Mutating a minibinder against a DUF551 domain-containing protein

The target was a DUF551 domain-containing protein from Enterobacterales.

Target sequence: MKWIKCSDRMPDINTWVLVAIGGRVVISANYRQWEGAKTEKGRAPRFKDLRGIIRGVTHWMPLPEPPSE

Starting binder sequence: SKEKEKLVEEMFEIFIEILKEDGIPVTDDIVDVSKSSKDALHSAVEEAVESYIDDDALEDKLIALMRENLSTGNLKELREKALKVLEEN

Modelled complex:
Amino acid sequence: MKWIKCSDRMPDINTWVLVAIGGRVVISANYRQWEGAKTEKGRAPRFKDLRGIIRGVTHWMPLPEPPSE
Amino acid sequence: SKEKEKLVEEMFEIFIEILKEDGIPVTDDIVDVSKSSKDALHSAVEEAVESYIDDDALEDKLIALMRENLSTGNLKELREKALKVLEEN
Repeated sequence: MKWIKCSDRMPDINTWVLVAIGGRVVISANYRQWEGAKTEKGRAPRFKDLRGIIRGVTHWMPLPEPPSE
Repeated sequence: SKEKEKLVEEMFEIFIEILKEDGIPVTDDIVDVSKSSKDALHSAVEEAVESYIDDDALEDKLIALMRENLSTGNLKELREKALKVLEEN
């Protein structure tokens, strides 16, 4: 698996992925869009997890498959 | 005004949707703040406000007010305070 630069392409909307922040932090995040938002800023897709918006994401990659057991 | 009341209603609908998606239950406009992630609560406020408010100064003021007044978990009270901010600006 290879890291994908956000400058090259972004994941599909509403897809959970691994994200790299500042080159050292790796966490999972959802690439979430609120299509009903009234402002362009609010409609912009963003990486977020259960604690909120994740800033500073430079790379992402698909999540590995979960363990079979 | 009716326009501002409608804006607040719509903004709080998305606020509640965000809270529920982030695992924070909302029942009868009540949130159990003591058992909820503060980061998730604060982020949901920011996301909801930025979805409906274009004015940067008003956005910042409304976010600060909502974050400061979340402690009771009473969203009816929070709506009233948010509406007051909008009516004053």

All structures and binding effects here came from computation, not measurement.

1. E50D+D54P was predicted to diminish binding sharply relative to the starting design, the initial baseline. The binder's Glu50, in helix 2, had formed a salt bridge with target Arg46, lain against Lys41 and made a backbone hydrogen bond to Thr39. Binder Asp54, in the following loop, had also touched Thr39. The mutant could not be placed reliably on the target, so the effects of the shorter acid and the stiffer loop could not be told apart.

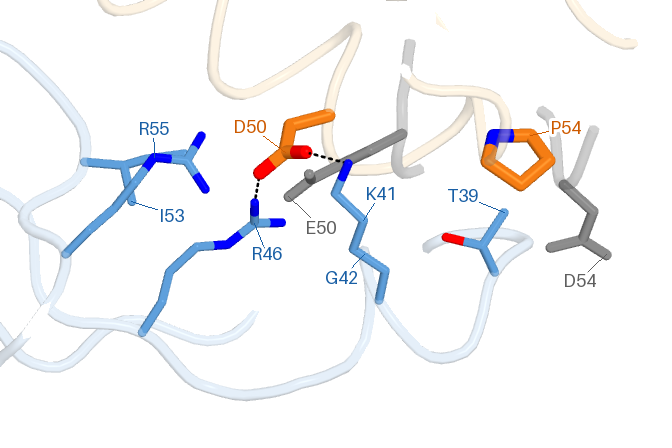
E50D+D54P, with old side chains in gray, new ones in orange and target residues, including Thr39, Lys41 and Arg46, in blue. Throughout, dashed lines are the polar contacts of just the one model drawn; some don't hold up in repeat predictions, and the text doesn't count them.

2. E17L was expected to reduce affinity. Glu17, in the binder's helix 1, had rested against target Trp34. Leucine is ordinarily a reasonable neighbor for an aromatic ring, but the mutant's position on the target became uncertain. Perhaps this site suited a long, flexible side chain with a polar tip better than a branched hydrophobic one.

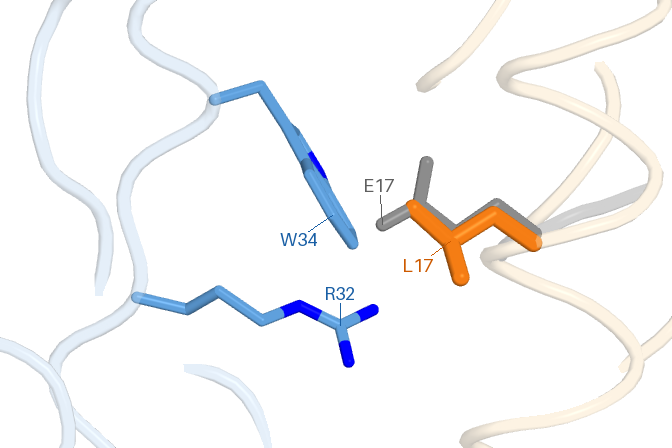
E17L beside target Arg32 and Trp34.

3. D54P alone was less likely to bind, by the model. Proline touched target Thr39 just as aspartate had, so the contacts did not explain the decline. The loss was smaller than in mutant 1, suggesting that E50D had added to the damage there.

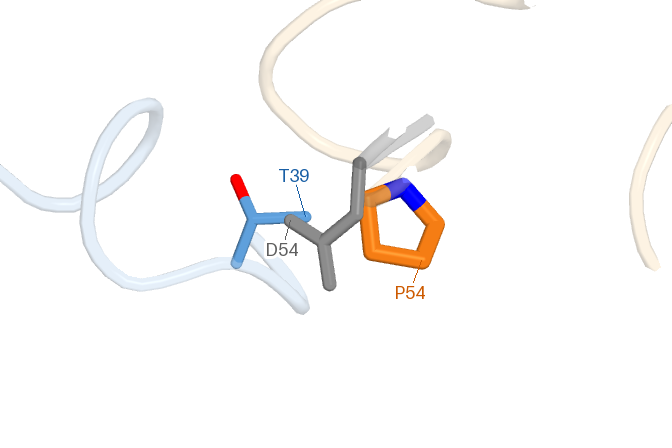
D54P next to target Thr39.

4. E46D+E50D+S51D was expected to reduce affinity greatly, and gave no dependable complex. In the baseline, binder Glu46 and Glu50 had paired with target Arg55 and Arg46, respectively. Binder Ser51 had sat against target Ala37, its backbone hydrogen-bonded to those of Lys38 and Thr39. Shortening both acids may have strained the salt bridges, or a charge at position 51 may have been unwelcome so near the target's backbone.

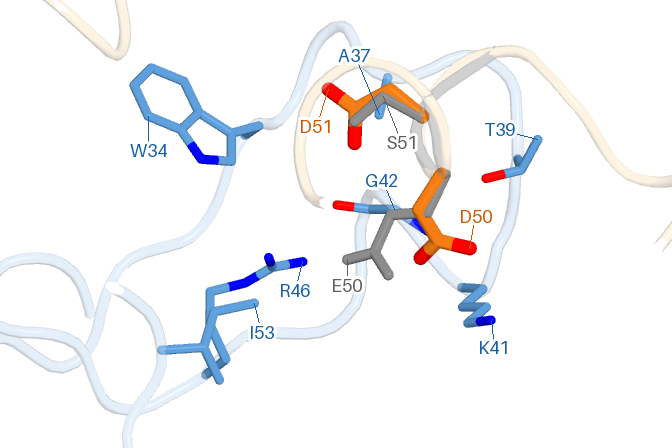
S51D and E50D overlaid on the baseline complex, near target Ala37, Thr39, Lys41 and Arg46.

5. E17K+D22E+Y52F was far less likely to bind, by the model. The original binder residues had touched separate spots on the target: Glu17 lay on Trp34, Asp22 paired with Lys48 and contacted Leu50, and Tyr52 lay along Lys38. The mutant reversed a charge, lengthened an acid and removed a hydroxyl all at once. With no trustworthy binding mode to inspect, none could be singled out.

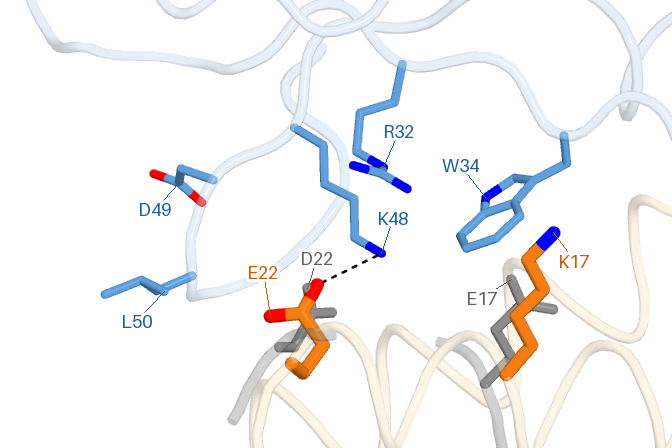
D22E and E17K near target Arg32, Trp34, Lys48 and Leu50.

6. D22F+S51G+E59I was predicted to diminish binding severely, leaving the interface undefined. It removed the acids that had paired with target Lys48 and Lys41, namely binder Asp22 and, in helix 3, Glu59. Glycine could also have loosened the end of helix 2, where the two backbones met. Any of these could have contributed.

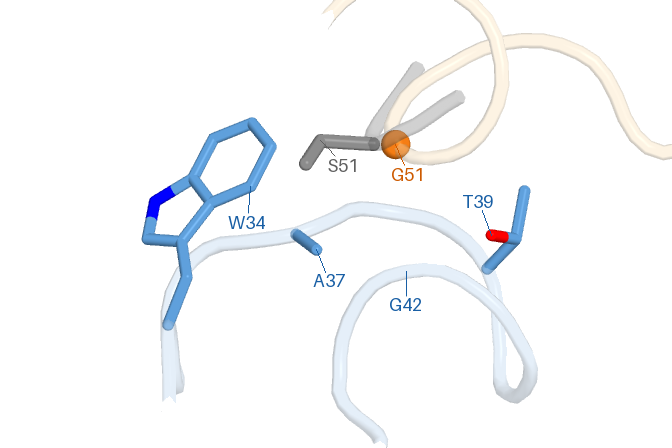
S51G with target Trp34, Ala37, Thr39 and Gly42.

7. E17K by itself was expected to reduce affinity. Lysine still lay against target Trp34, as its long hydrocarbon stem allows, but other contacts shifted. Binder Glu47 gained packing against Trp34, while binder Ile14 lost that ring and Asp22 lost target Leu50. A poorer seating of helix 1 may therefore have been the cost.

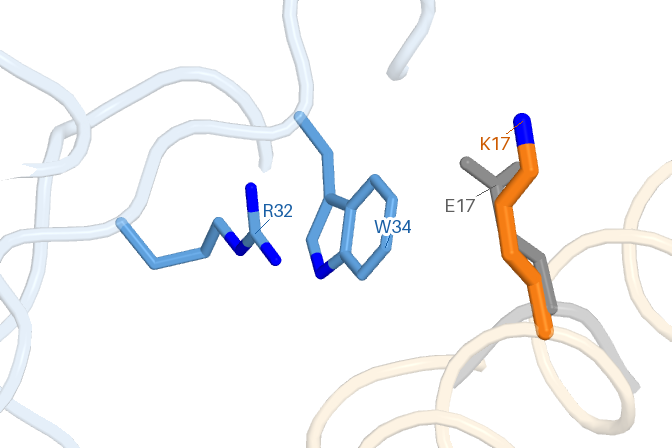
E17K alongside target Arg32 and Trp34.

8. D54G was much less likely to bind, by the model. Binder Asp54 had leaned on target Thr39, and with glycine no convincing complex emerged. Since proline had kept that contact and cost less, the loop probably needed a side chain here, some backbone restraint, or both.

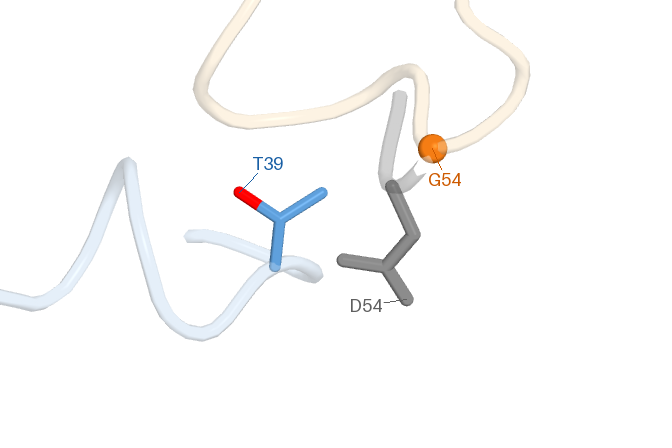
D54G beside target Thr39.

9. E21S was predicted to diminish binding. Glu21, in the binder's helix 1, had touched target Arg32 and Trp34 and formed a salt bridge with the arginine. Serine managed only a hydrogen bond to Arg32, and binder Ile14 came off Trp34. Binder Asp22 picked up a salt bridge to Arg32, but apparently could not replace glutamate's combination of reach and charge.

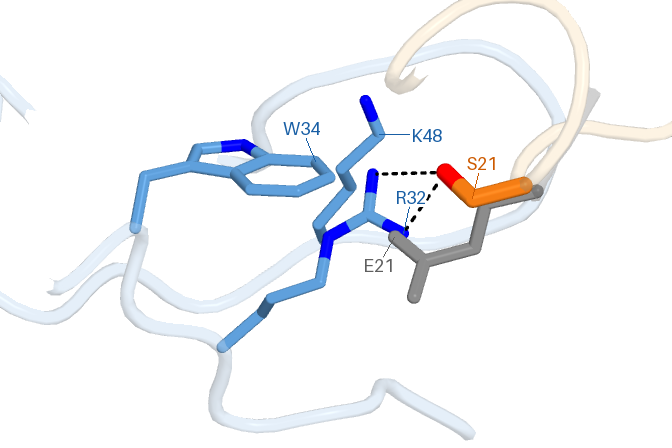
E21S with target Arg32, Trp34 and Lys48.

10. I53A was expected to reduce affinity steeply, and the mutant found no well-defined position. The binder's Ile53, a loop residue, had only grazed target Thr39, so direct contacts did not account for the loss. Its bulk may have supported the shape of the binder's own loop.

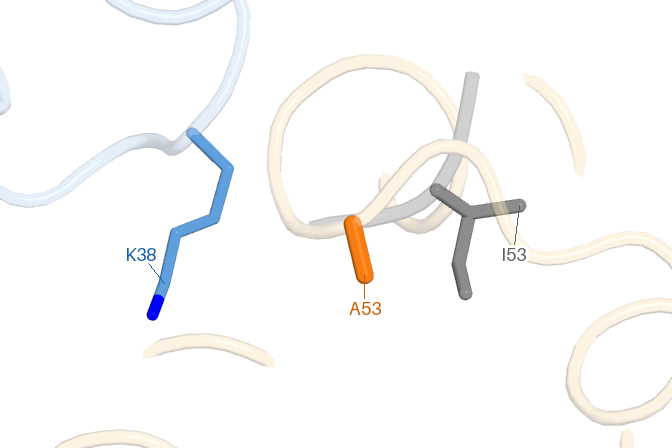
I53A shown with target Lys38.

11. E47M was predicted to leave binding about the same, so the starting design remained the baseline. Glu47, in helix 2, had hydrogen-bonded to target Trp34, paired with Arg46 and Lys48, and touched the target's Ile53. Methionine instead nestled against Trp34, Lys48 and Ile53. Binder Glu17 and Glu21 lost contact with Trp34, as did binder Ala40 with target Arg51. The new hydrophobic packing seemingly just offset these losses.

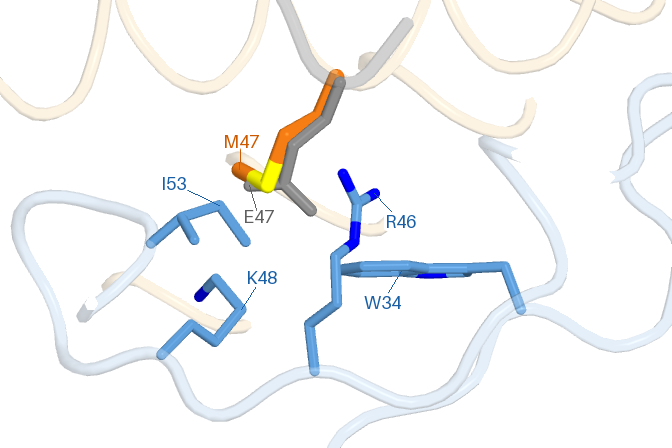
E47M among target Trp34, Arg46, Lys48 and Ile53.

12. I14F+E50D+E59S was predicted to boost binding and became the baseline. Phe14 kept isoleucine's contact with target Trp34, now offering one aromatic ring to another. Asp50 retained glutamate's interactions with target Thr39, Lys41 and Arg46 and added a salt bridge to Lys41. Ser59 gave up the old bridge to that lysine and had no consistent partner, and binder Asp22 slipped off target Leu50. Aromatic packing or the handover of Lys41 may have helped, but no mutation was isolated. E50D had appeared in two poor mutants, so its companions evidently mattered.

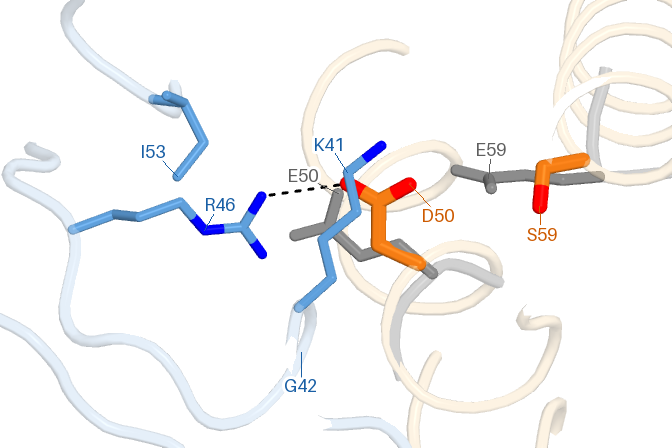
E50D and E59S near target Lys41, Gly42, Arg46 and Ile53.

13. S37A+E47K was far less likely to bind than the new baseline, by the model, and could not be positioned with confidence. Binder Ser37, in a loop, had merely brushed target Arg51, whereas Glu47 had hydrogen-bonded to target Trp34 and paired with Lys48. Because neutral methionine had been tolerated at 47, repulsion from target Lys48 and nearby Arg46 was a likelier cause than loss of the acid, although S37A was not tested separately.

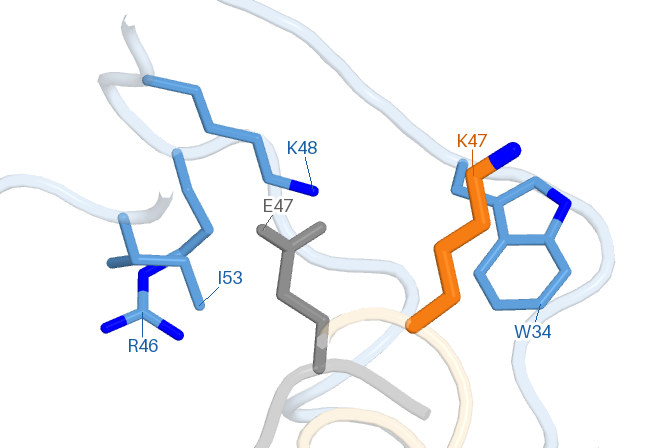
E47K amid target Trp34, Arg46, Lys48 and Ile53.

14. E17K+D54P was expected to enhance affinity, and both mutations were carried forward. Lys17 stayed on target Trp34, and binder Phe14 now reached target Gly36 as well. Pro54 still touched target Thr39, and both it and binder Ile53 gained backbone hydrogen bonds to target Lys41, which lost its salt bridge to Asp50. Proline may have held the loop in a shape that received the lysine. Each mutation had been unfavorable alone in the starting design, so the benefit seemed to depend on their pairing, on the mutations from mutant 12, or on both.

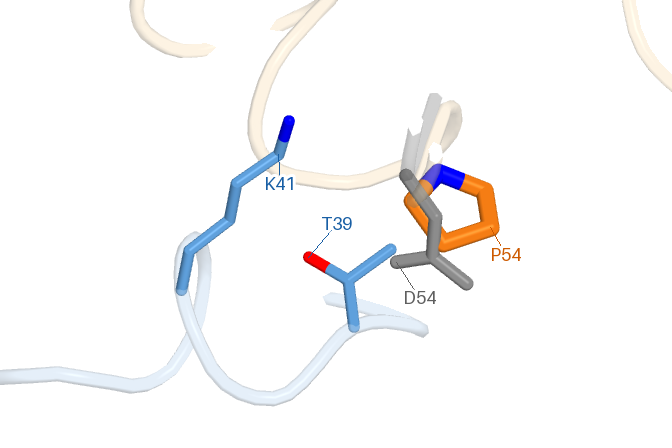
D54P with target Thr39 and Lys41.

15. S51A was predicted to boost binding and joined the baseline. Like serine, alanine sat against target Ala37 and made backbone-to-backbone hydrogen bonds with Lys38 and Thr39, so no new contact explained the gain. Alanine favors helices and has no hydroxyl to strip of water, and either property could have helped at this close approach.

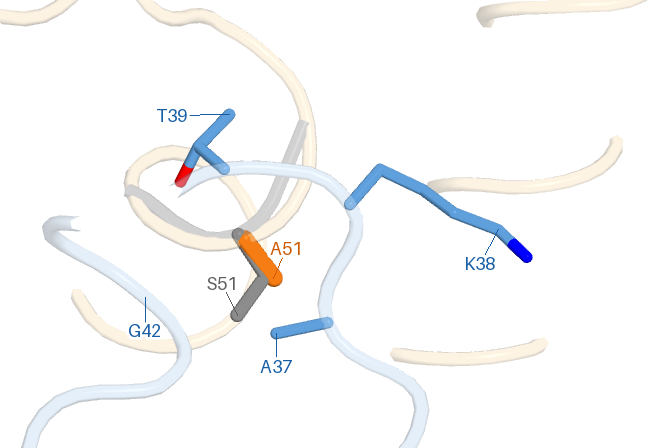
S51A beside target Ala37, Lys38, Thr39 and Gly42.

16. S37D+A51Q+Y52D was expected to reduce affinity drastically and was not kept. Asp37 still only skimmed target Arg51, and Gln51 preserved alanine's contacts. Asp52 traded tyrosine's packing against target Lys38 for a salt bridge, and binder Glu10 and Asp50 gained bridges to Lys38 and Lys41, respectively. However, binder Phe14, Ile18 and Asp22 lost their respective contacts with target Gly36, Trp34 and Leu50. The bulkier glutamine or the missing tyrosine ring may have shifted the binder, and extra ion pairs apparently did not compensate for poorer helix 1 packing.

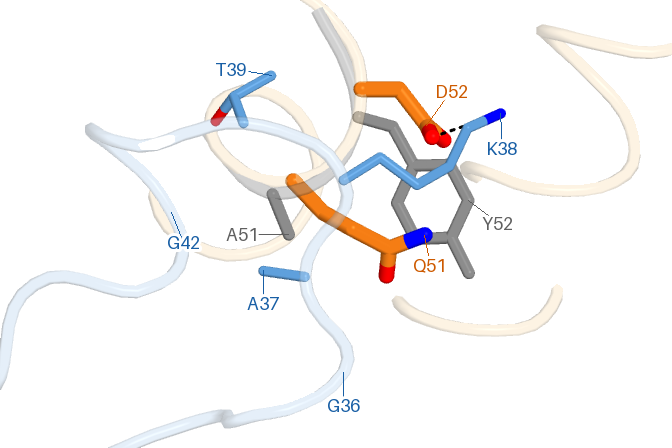
A51Q and Y52D with target Gly36, Ala37, Lys38, Thr39 and Gly42.

17. E21K+E46L+I53T was much less likely to bind, by the model, and yielded no reliable arrangement. Lys21 put a positive charge where glutamate had paired with target Arg32, and Leu46 could not keep the salt bridge to target Arg55. Thr53 altered the loop residue whose backbone had bonded to target Lys41, a site already sensitive to alanine. All three were plausible liabilities, and the baseline stood.

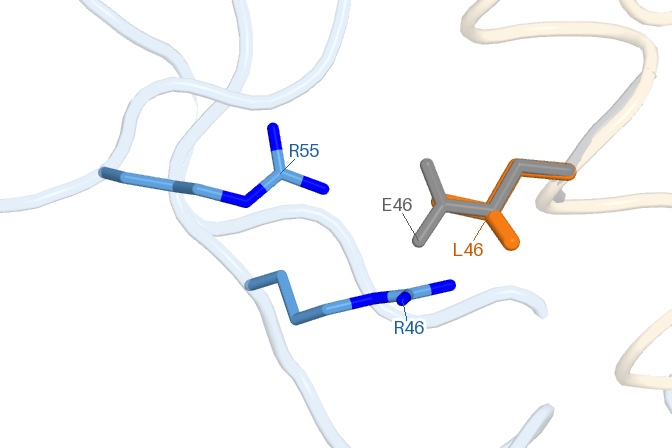
E46L overlaid on the baseline complex, with target Arg46 and Arg55.

The best design was mutant 15, carrying I14F+E17K+E50D+S51A+D54P+E59S. By the model, it was far more likely to bind than the starting design, and its interface was predicted with confidence.

Final binder sequence: SKEKEKLVEEMFEFFIKILKEDGIPVTDDIVDVSKSSKDALHSAVEEAVDAYIPDDALSDKLIALMRENLSTGNLKELREKALKVLEEN

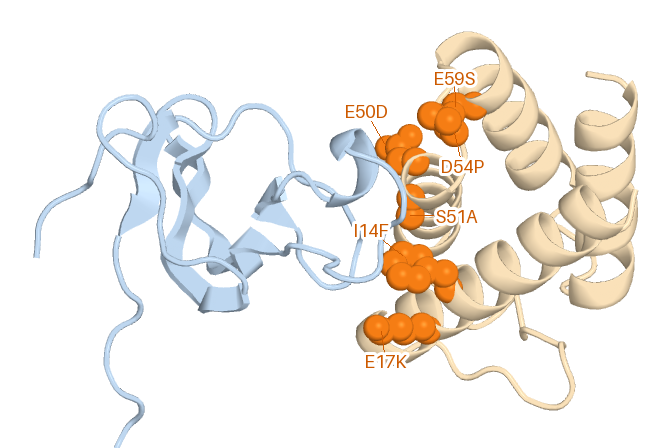
The whole final complex, with the target in pale blue, the binder in pale orange and side chains that differ from the start as orange spheres.

Overall, the predictions favored a binder that surrounded target Trp34 and offered acids to the basic residues around it. In helix 1, aromatic Phe14, hydrophobic Ile18 and the long side chains of Lys17 and Glu21 covered the tryptophan. Binder Glu21 paired with target Arg32, Asp22 and Glu47 with Lys48, Glu46 with Arg55, and Asp50 with Arg46. Position 47 also accepted methionine in the starting design. Earlier in helix 2, binder Ala40 and Ser43 held the target loop from Arg51 to Ile53.

Against the target stretch from Ala37 to Lys41, the predictions favored a close backbone fit: a small alanine at binder position 51, tyrosine at 52 and isoleucine at 53. Proline at 54 was favored only alongside other mutations, as were Lys17 and Asp50. In the final model, target Lys41 was held by the backbones of binder residues 53 and 54, a salt bridge from Asp56 and a hydrogen bond from Ser59.

The predictions argued against leucine at binder position 17, serine at 21, alanine at 53 and glycine at 54. Less certainly, since the evidence came from combined mutations, they also disfavored lysine at 21 or 47, glycine or larger polar residues at 51, and salt bridges gained at the expense of packing around target Trp34.